User: Here is the target, the UPF0225 protein YchJ from Nitrosophilus labii, possibly just one domain of it: MAPDALTLMKSRYCAYATGKVHYIIKTTHPDNSDYTEDTKRWKEDIALFCKNTDFLKLTVLQFIDGKEEAYVTFSAILSSGELKEKSRFLKKDGKWLYVDGEFN

And here is the starting nanobody: QVQLVESGGGLVQAGGTLKLSCAASGSLSLMFEMAWYRQAPGKQRELVASINFVSRTNYADSVKGRFTISKDNAENTLYLRMNSLKPEDTAVYYCKAELFLLLGTADYWGQGTQVTVSS

Structure prediction before any mutation:
Amino acid sequence: MAPDALTLMKSRYCAYATGKVHYIIKTTHPDNSDYTEDTKRWKEDIALFCKNTDFLKLTVLQFIDGKEEAYVTFSAILSSGELKEKSRFLKKDGKWLYVDGEFN
Amino acid sequence: QVQLVESGGGLVQAGGTLKLSCAASGSLSLMFEMAWYRQAPGKQRELVASINFVSRTNYADSVKGRFTISKDNAENTLYLRMNSLKPEDTAVYYCKAELFLLLGTADYWGQGTQVTVSS
């Protein structure tokens, strides 16, 4: 269990880089639009992404902490290009979970 | 921000052909999946066709063999070529882009383009 949203974000980055599909699903908030009880397609999409992508560099640009809601803005250099994301996290039952993000 | 702008809709007679375009403000190489959806009055929005970042395509049964999805990464444009159009194809057609953000996915939608197929 990550102690804050920044730690959660970094752990999910590592999970993507190492193909830890179950960890990605486990740390996703139910309000996420991909969230589903039938996780088969979701797992397949994550696995396809991980298999076909190299994760080259991560730079944290901003962390806005909070009690129940937090944001992390980062830049990731992937084999497919540079991804800049502002990610939103919510605390649920004492655990930080990823909710959604926007491409910056 | 990713912005999607559809074009190419209009009025066409049954049996006709249309080609829809969706211009993206972001690079298509970052899109995990792009898709065309449609919504007829009183109906739910439904998937028409999709193409993922390794160019694997998927089609709704109702359009297989008639519609072709394609993309041009250099032009940052998604296409839908619609042949043998039927009145049942009448709908607002929406372009969707799905980025696979490191921490999840984000969906972006265009405003839609009307396709009307007259008998």

Where does it sit?

Advisor: Across target helices carrying Y13, Y16, D45 and F49, strands carrying F74, E85 and F103, and a loop carrying D34. Numbering is sequential along each chain, not by an antibody scheme. All structures and binding outcomes here are predicted, not measured.

User: What does F100L in CDR3 do?

Advisor: It is predicted to be tolerated, but the parent sequence stays. The phenylalanine lies against target Y16, D45, I46 and F49, while leucine keeps only F49. The ring's wider reach seems dispensable here.

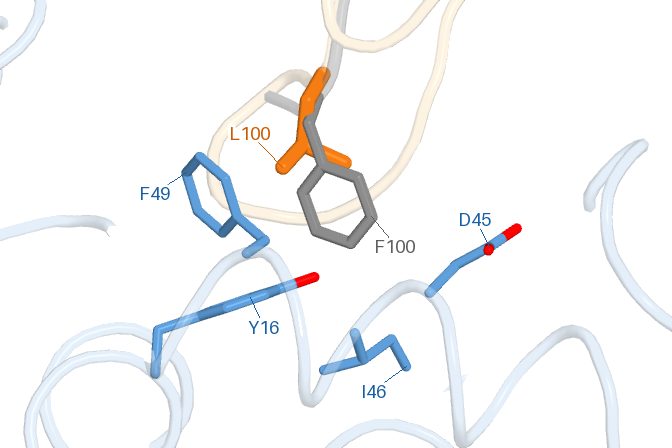
Binder F100L by target Y16, D45, I46 and F49, with the old side chain gray, the new one orange and target residues blue. In every panel, a dashed line is a polar contact in that particular model; only those that persist from model to model count as bonds in the text.

User: And E33M+L102V, in CDR1 and CDR3?

Advisor: The design ranks about level and is not kept. Originally, binder E33 forms a salt bridge with target R41, and binder L102 nestles among target Y13, F55 and F74. The new pose is uncertain, so the tie is weak evidence that either can be spared.

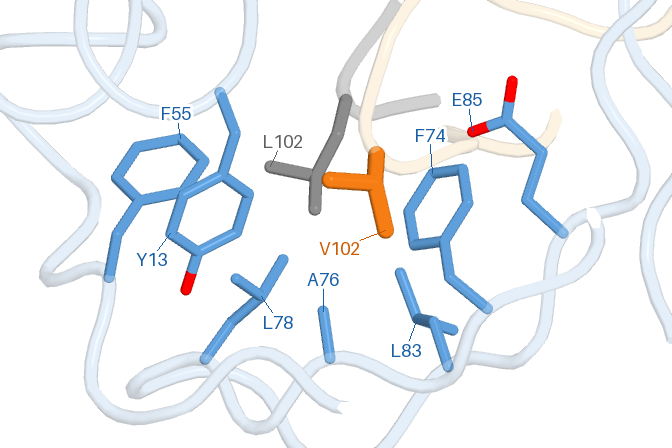
Binder L102V by target Y13, F55 and F74.

User: What about E98R in CDR3?

Advisor: Computed binding goes up, and this becomes the parent sequence. The glutamate sits near target D34, negative beside negative, whereas arginine forms a salt bridge with it. Turning repulsion into attraction probably explains the gain, though nearby backbone hydrogen bonds also rearrange.

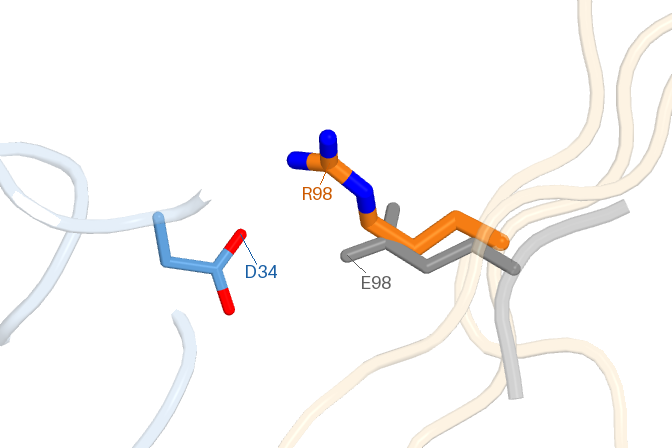
Binder E98R by target D34.

User: How does F32L in CDR1 fare?

Advisor: It comes out behind in the prediction. Binder F32 rests on target D45, L48 and F49 along a helix. With leucine the placement is unreliable, which suggests that this surface wants a broad ring and not just any hydrophobic group.

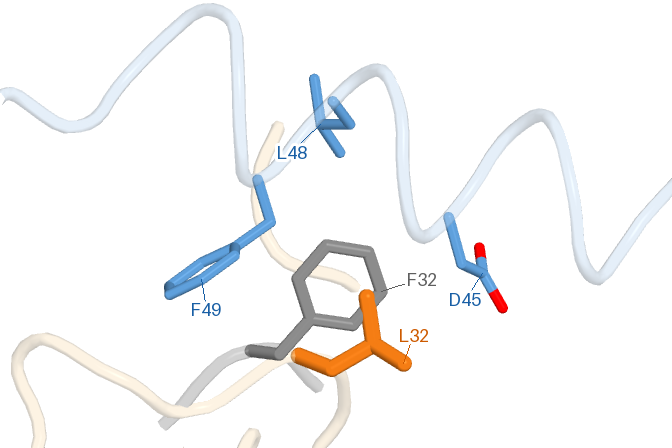
Binder F32L by target D45, L48 and F49.

User: And F32T+L102W?

Advisor: A large predicted loss, with no dependable pose. Threonine may cover too little of the helix, and tryptophan may crowd the pocket of target Y13, F55, F74, A76 and L78 that holds binder L102. Either could be responsible.

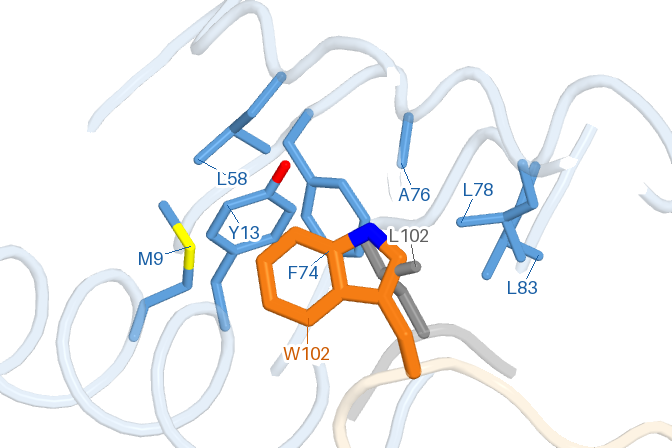
Binder L102W by target Y13, F74, A76 and L78.

User: What happens with L101V in CDR3?

Advisor: Computed binding is about unchanged, so the parent sequence stands. Valine keeps leucine's contacts with target E85, G101 and F103, drops target E102 and adds a backbone hydrogen bond to target Y98. Binder L103 loses its hold on target M9 and E85, so the shifts may cancel.

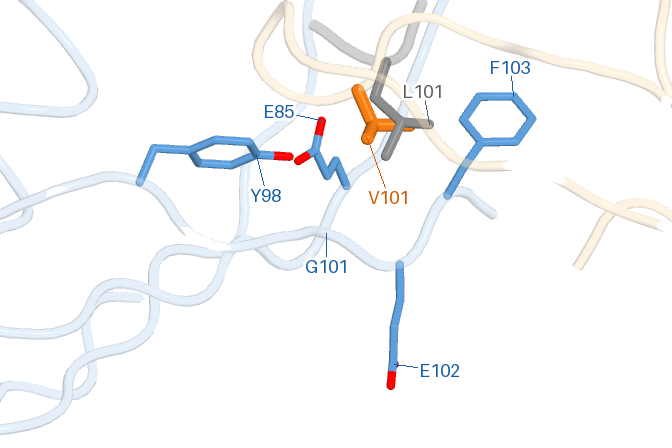
Binder L101V by target E85, Y98, G101, E102 and F103.

User: What of F32H+Y108F?

Advisor: It ranks lower, and its pose is unresolved. Histidine offers the target helix a smaller, more polar ring, while binder Y108, in CDR3, only grazes target F103 to begin with. That makes position 32 the likelier cause, though it is not isolated.

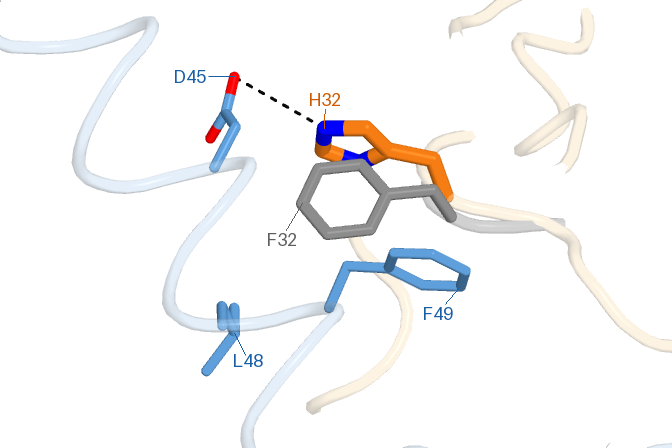
Binder F32H by target D45, L48 and F49.

User: And L101T+L102P?

Advisor: A large predicted gain, and both changes are carried forward. Threonine stays against target F103, reaches L83 and hydrogen-bonds to E85, which leucine's side chain cannot do. Proline remains among target Y13, F55, F74 and L78, trading A76 for L83, and gives up the backbone hydrogen bond to E85. Its ring may brace the loop while threonine satisfies the acid, but the credit belongs to the pair.

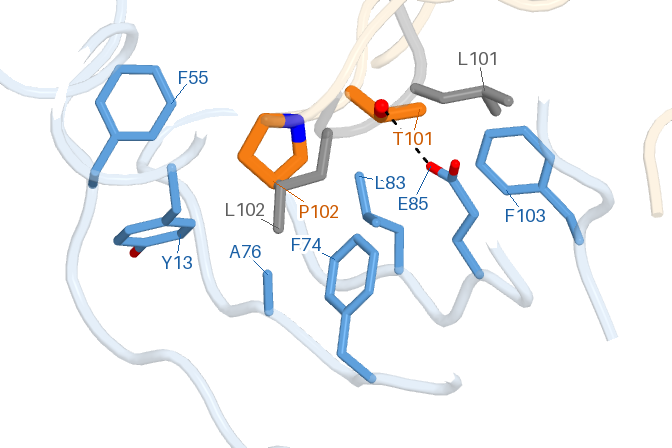
Binder L101T+L102P by target Y13, F55, F74, L83, E85 and F103.

User: How about F53N+T101L?

Advisor: Computed binding goes down. Binder F53, in CDR2, covers target L48, F49 and N52, whereas asparagine merely brushes L48. Leucine at 101 loses the hydrogen bond to target E85, and binder P102 slips off target F55. Both changes plausibly cost something.

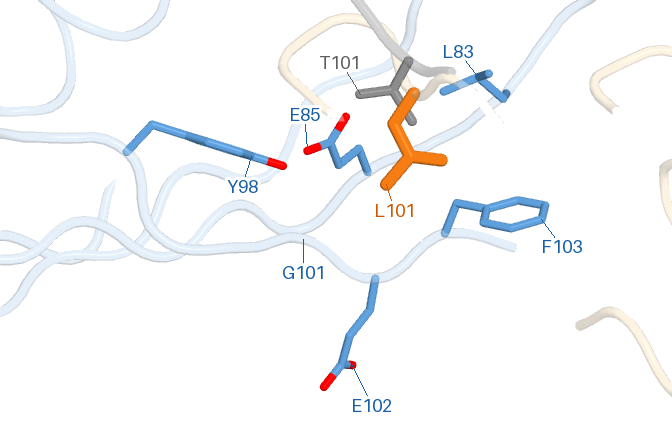
Binder T101L by target L83, E85 and F103.

User: And T101Q+Y108W?

Advisor: It falls far behind in the prediction. Glutamine still touches target L83 and F103 but misses the hydrogen bond to E85, perhaps because it is too long. Tryptophan makes fuller contact with target F103 than tyrosine does, yet the pair still loses.

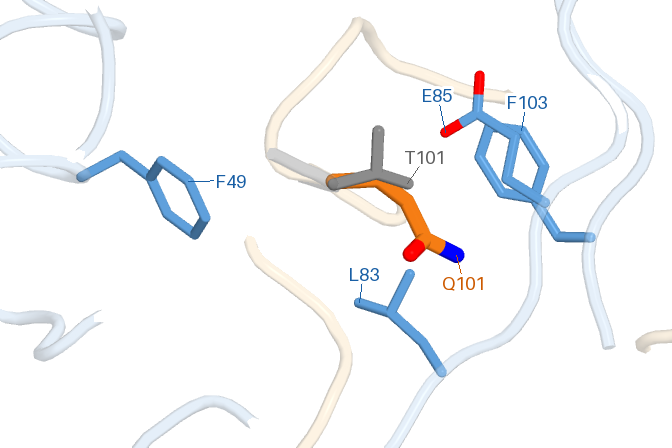
Binder T101Q by target L83, E85 and F103.

User: What does R98F do?

Advisor: It is predicted to be very damaging. The salt bridge to target D34 disappears, and phenylalanine finds no lasting contact. With glutamate also ranking below arginine, positive charge appears to be what this spot rewards.

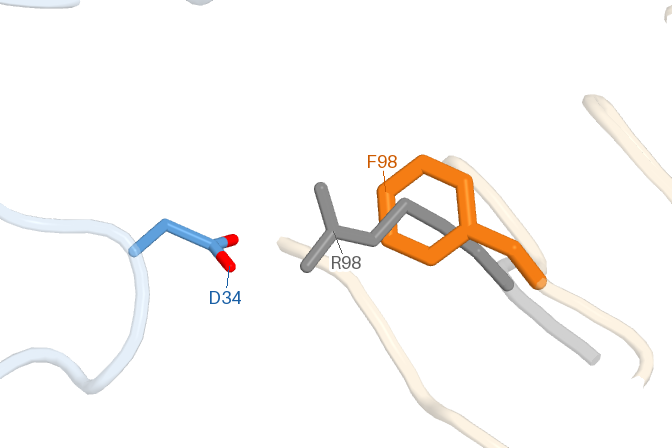
Binder R98F by target D34.

User: What about F32Y+P102M?

Advisor: It ranks far lower, and no reliable pose emerges. Tyrosine adds a hydroxyl to the ring facing target D45, L48 and F49, and methionine puts a long, flexible chain where proline fits the aromatic pocket. Their effects cannot be separated.

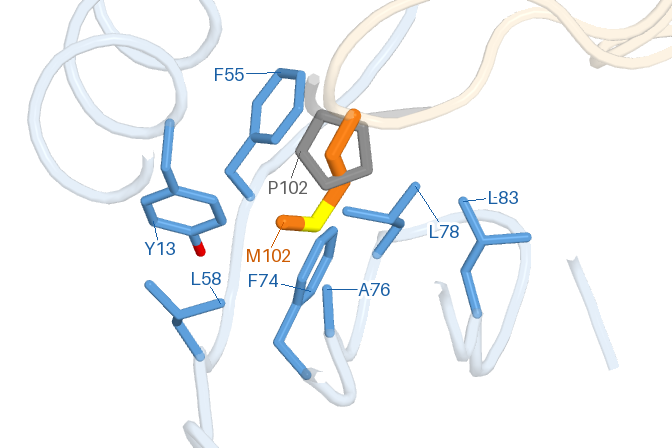
Binder P102M by target Y13, F55, F74 and L78.

User: And S29N+T105S, in CDR1 and CDR3?

Advisor: The pair is predicted to be advantageous and joins the parent sequence. Asparagine skims target S80 just as serine does, and binder S105 keeps threonine's hydrogen bond to target D34. Binder F100 loses contact with target Y16. These contacts do not explain the gain.

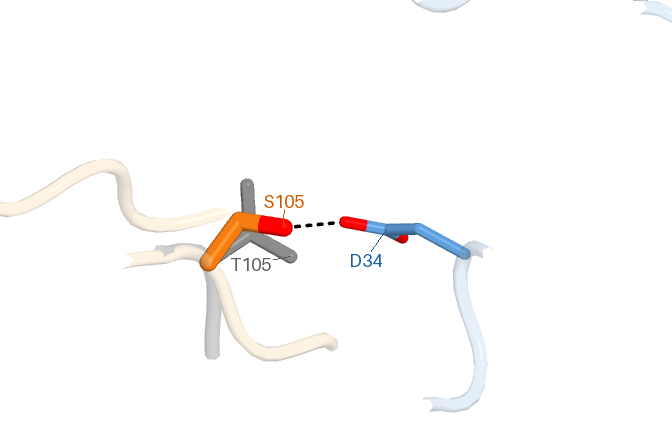
Binder T105S by target D34.

User: What does T101L do by itself?

Advisor: Computed binding drops sharply. Leucine touches target E85 and F103 but loses the hydrogen bond to E85, while binder P102 leaves target F55 and binder F53 leaves target F49. This isolates position 101: with proline next door, threonine matters, probably by anchoring the loop through its hydroxyl.

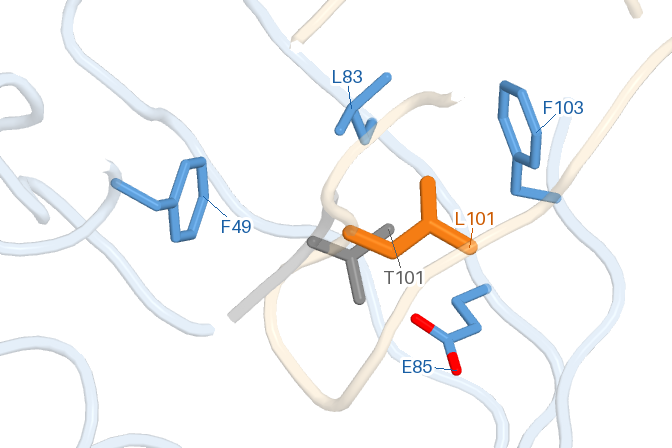
Binder T101L by target L83, E85 and F103.

User: How does E33W+L103I fare?

Advisor: It comes out well behind in the prediction. Tryptophan forfeits the salt bridge to target R41 and only grazes D45. In CDR3, isoleucine keeps leucine's contacts with target M9, F74 and Y98 and its backbone hydrogen bond to R12, but shifts its packing from R12 to Y13. Binder F32 also loses target D45 and L48. Disruption around CDR1 may be the cause, though neither change is tested alone.

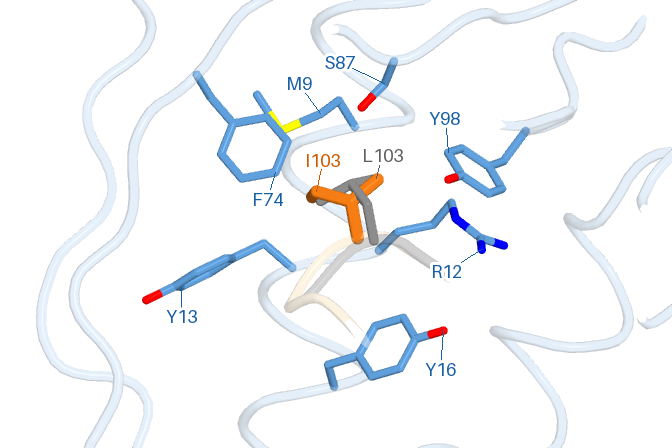
Binder L103I by target M9, R12, Y13, F74 and Y98.

User: And P102R?

Advisor: A large predicted loss. Proline sits among target Y13, F55, F74, L78 and L83, and with arginine the pose becomes uncertain. A long, charged side chain probably cannot settle into such a hydrophobic pocket.

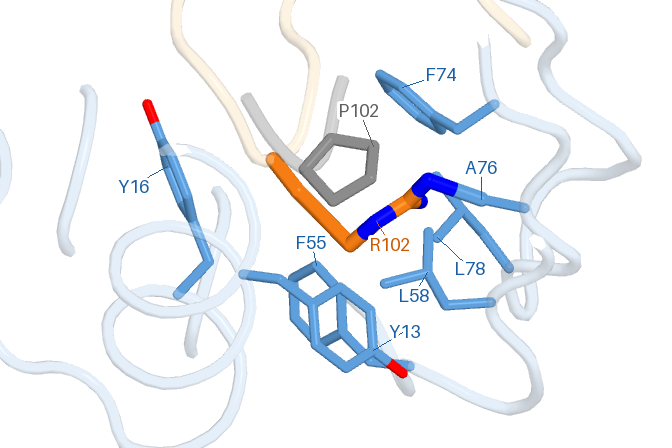
Binder P102R by target Y13, F55, F74 and L78.

User: What about F32H+L103W?

Advisor: It ranks much lower, with no trustworthy placement. Histidine again replaces the phenylalanine on the helix, and tryptophan may overfill the space that binder L103 occupies between target M9, R12, F74 and Y98. The blame cannot be divided.

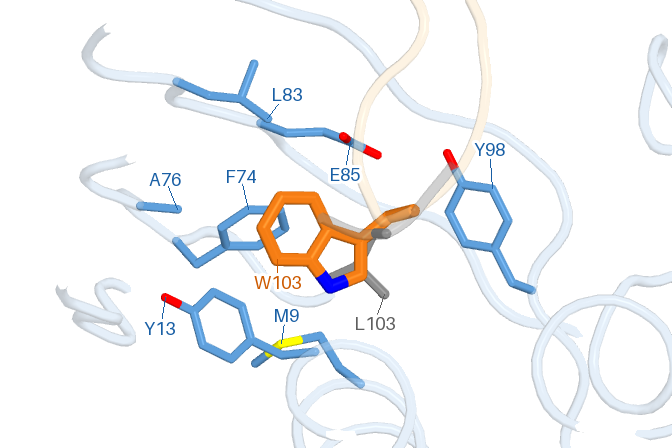
Binder L103W by target M9, F74 and Y98.

User: Which design is best overall?

Advisor: The one carrying S29N+E98R+L101T+L102P+T105S: QVQLVESGGGLVQAGGTLKLSCAASGSLNLMFEMAWYRQAPGKQRELVASINFVSRTNYADSVKGRFTISKDNAENTLYLRMNSLKPEDTAVYYCKARLFTPLGSADYWGQGTQVTVSS

It ranks far above the start in the prediction, and its modelled interface is moderately confident.

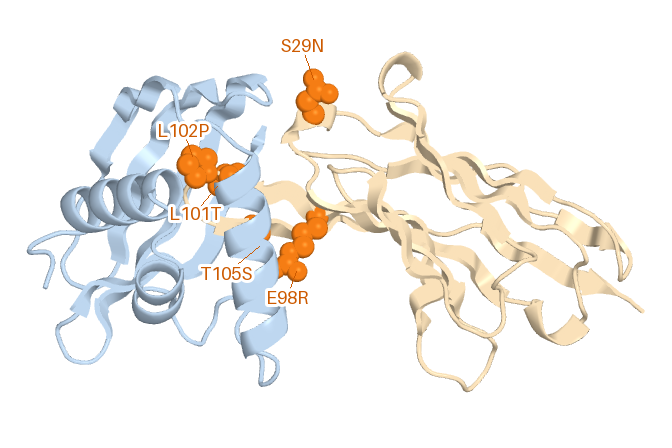
The final complex, with the target pale blue, the binder pale orange and the side chains that differ from the start as orange spheres.

User: So what does this target want from a binder?

Advisor: The predictions favor a CDR3 with compact hydrophobic residues in the pocket and polar partners for the surrounding acids. That means proline at binder 102 against target Y13, F55 and F74, and leucine at 103 near target M9 and Y98. It also means threonine at 101 for target E85, and arginine at 98, which in the final model bridges to both target D34 and D45. Serine at 105 also hydrogen-bonds to target D34.

Along the target helix bearing L48 and F49, they favor keeping phenylalanine at binder 32, since every design replacing it ranks lower. Binder F100 lies there too and tolerates leucine. Binder F53, and E33 opposite target R41, look worth keeping, though neither is changed alone.

They disfavor an acid or phenylalanine at binder 98, leucine at 101 beside the proline, and arginine at 102. Bulky replacements at 102 or 103 also look risky, although that evidence comes from paired changes.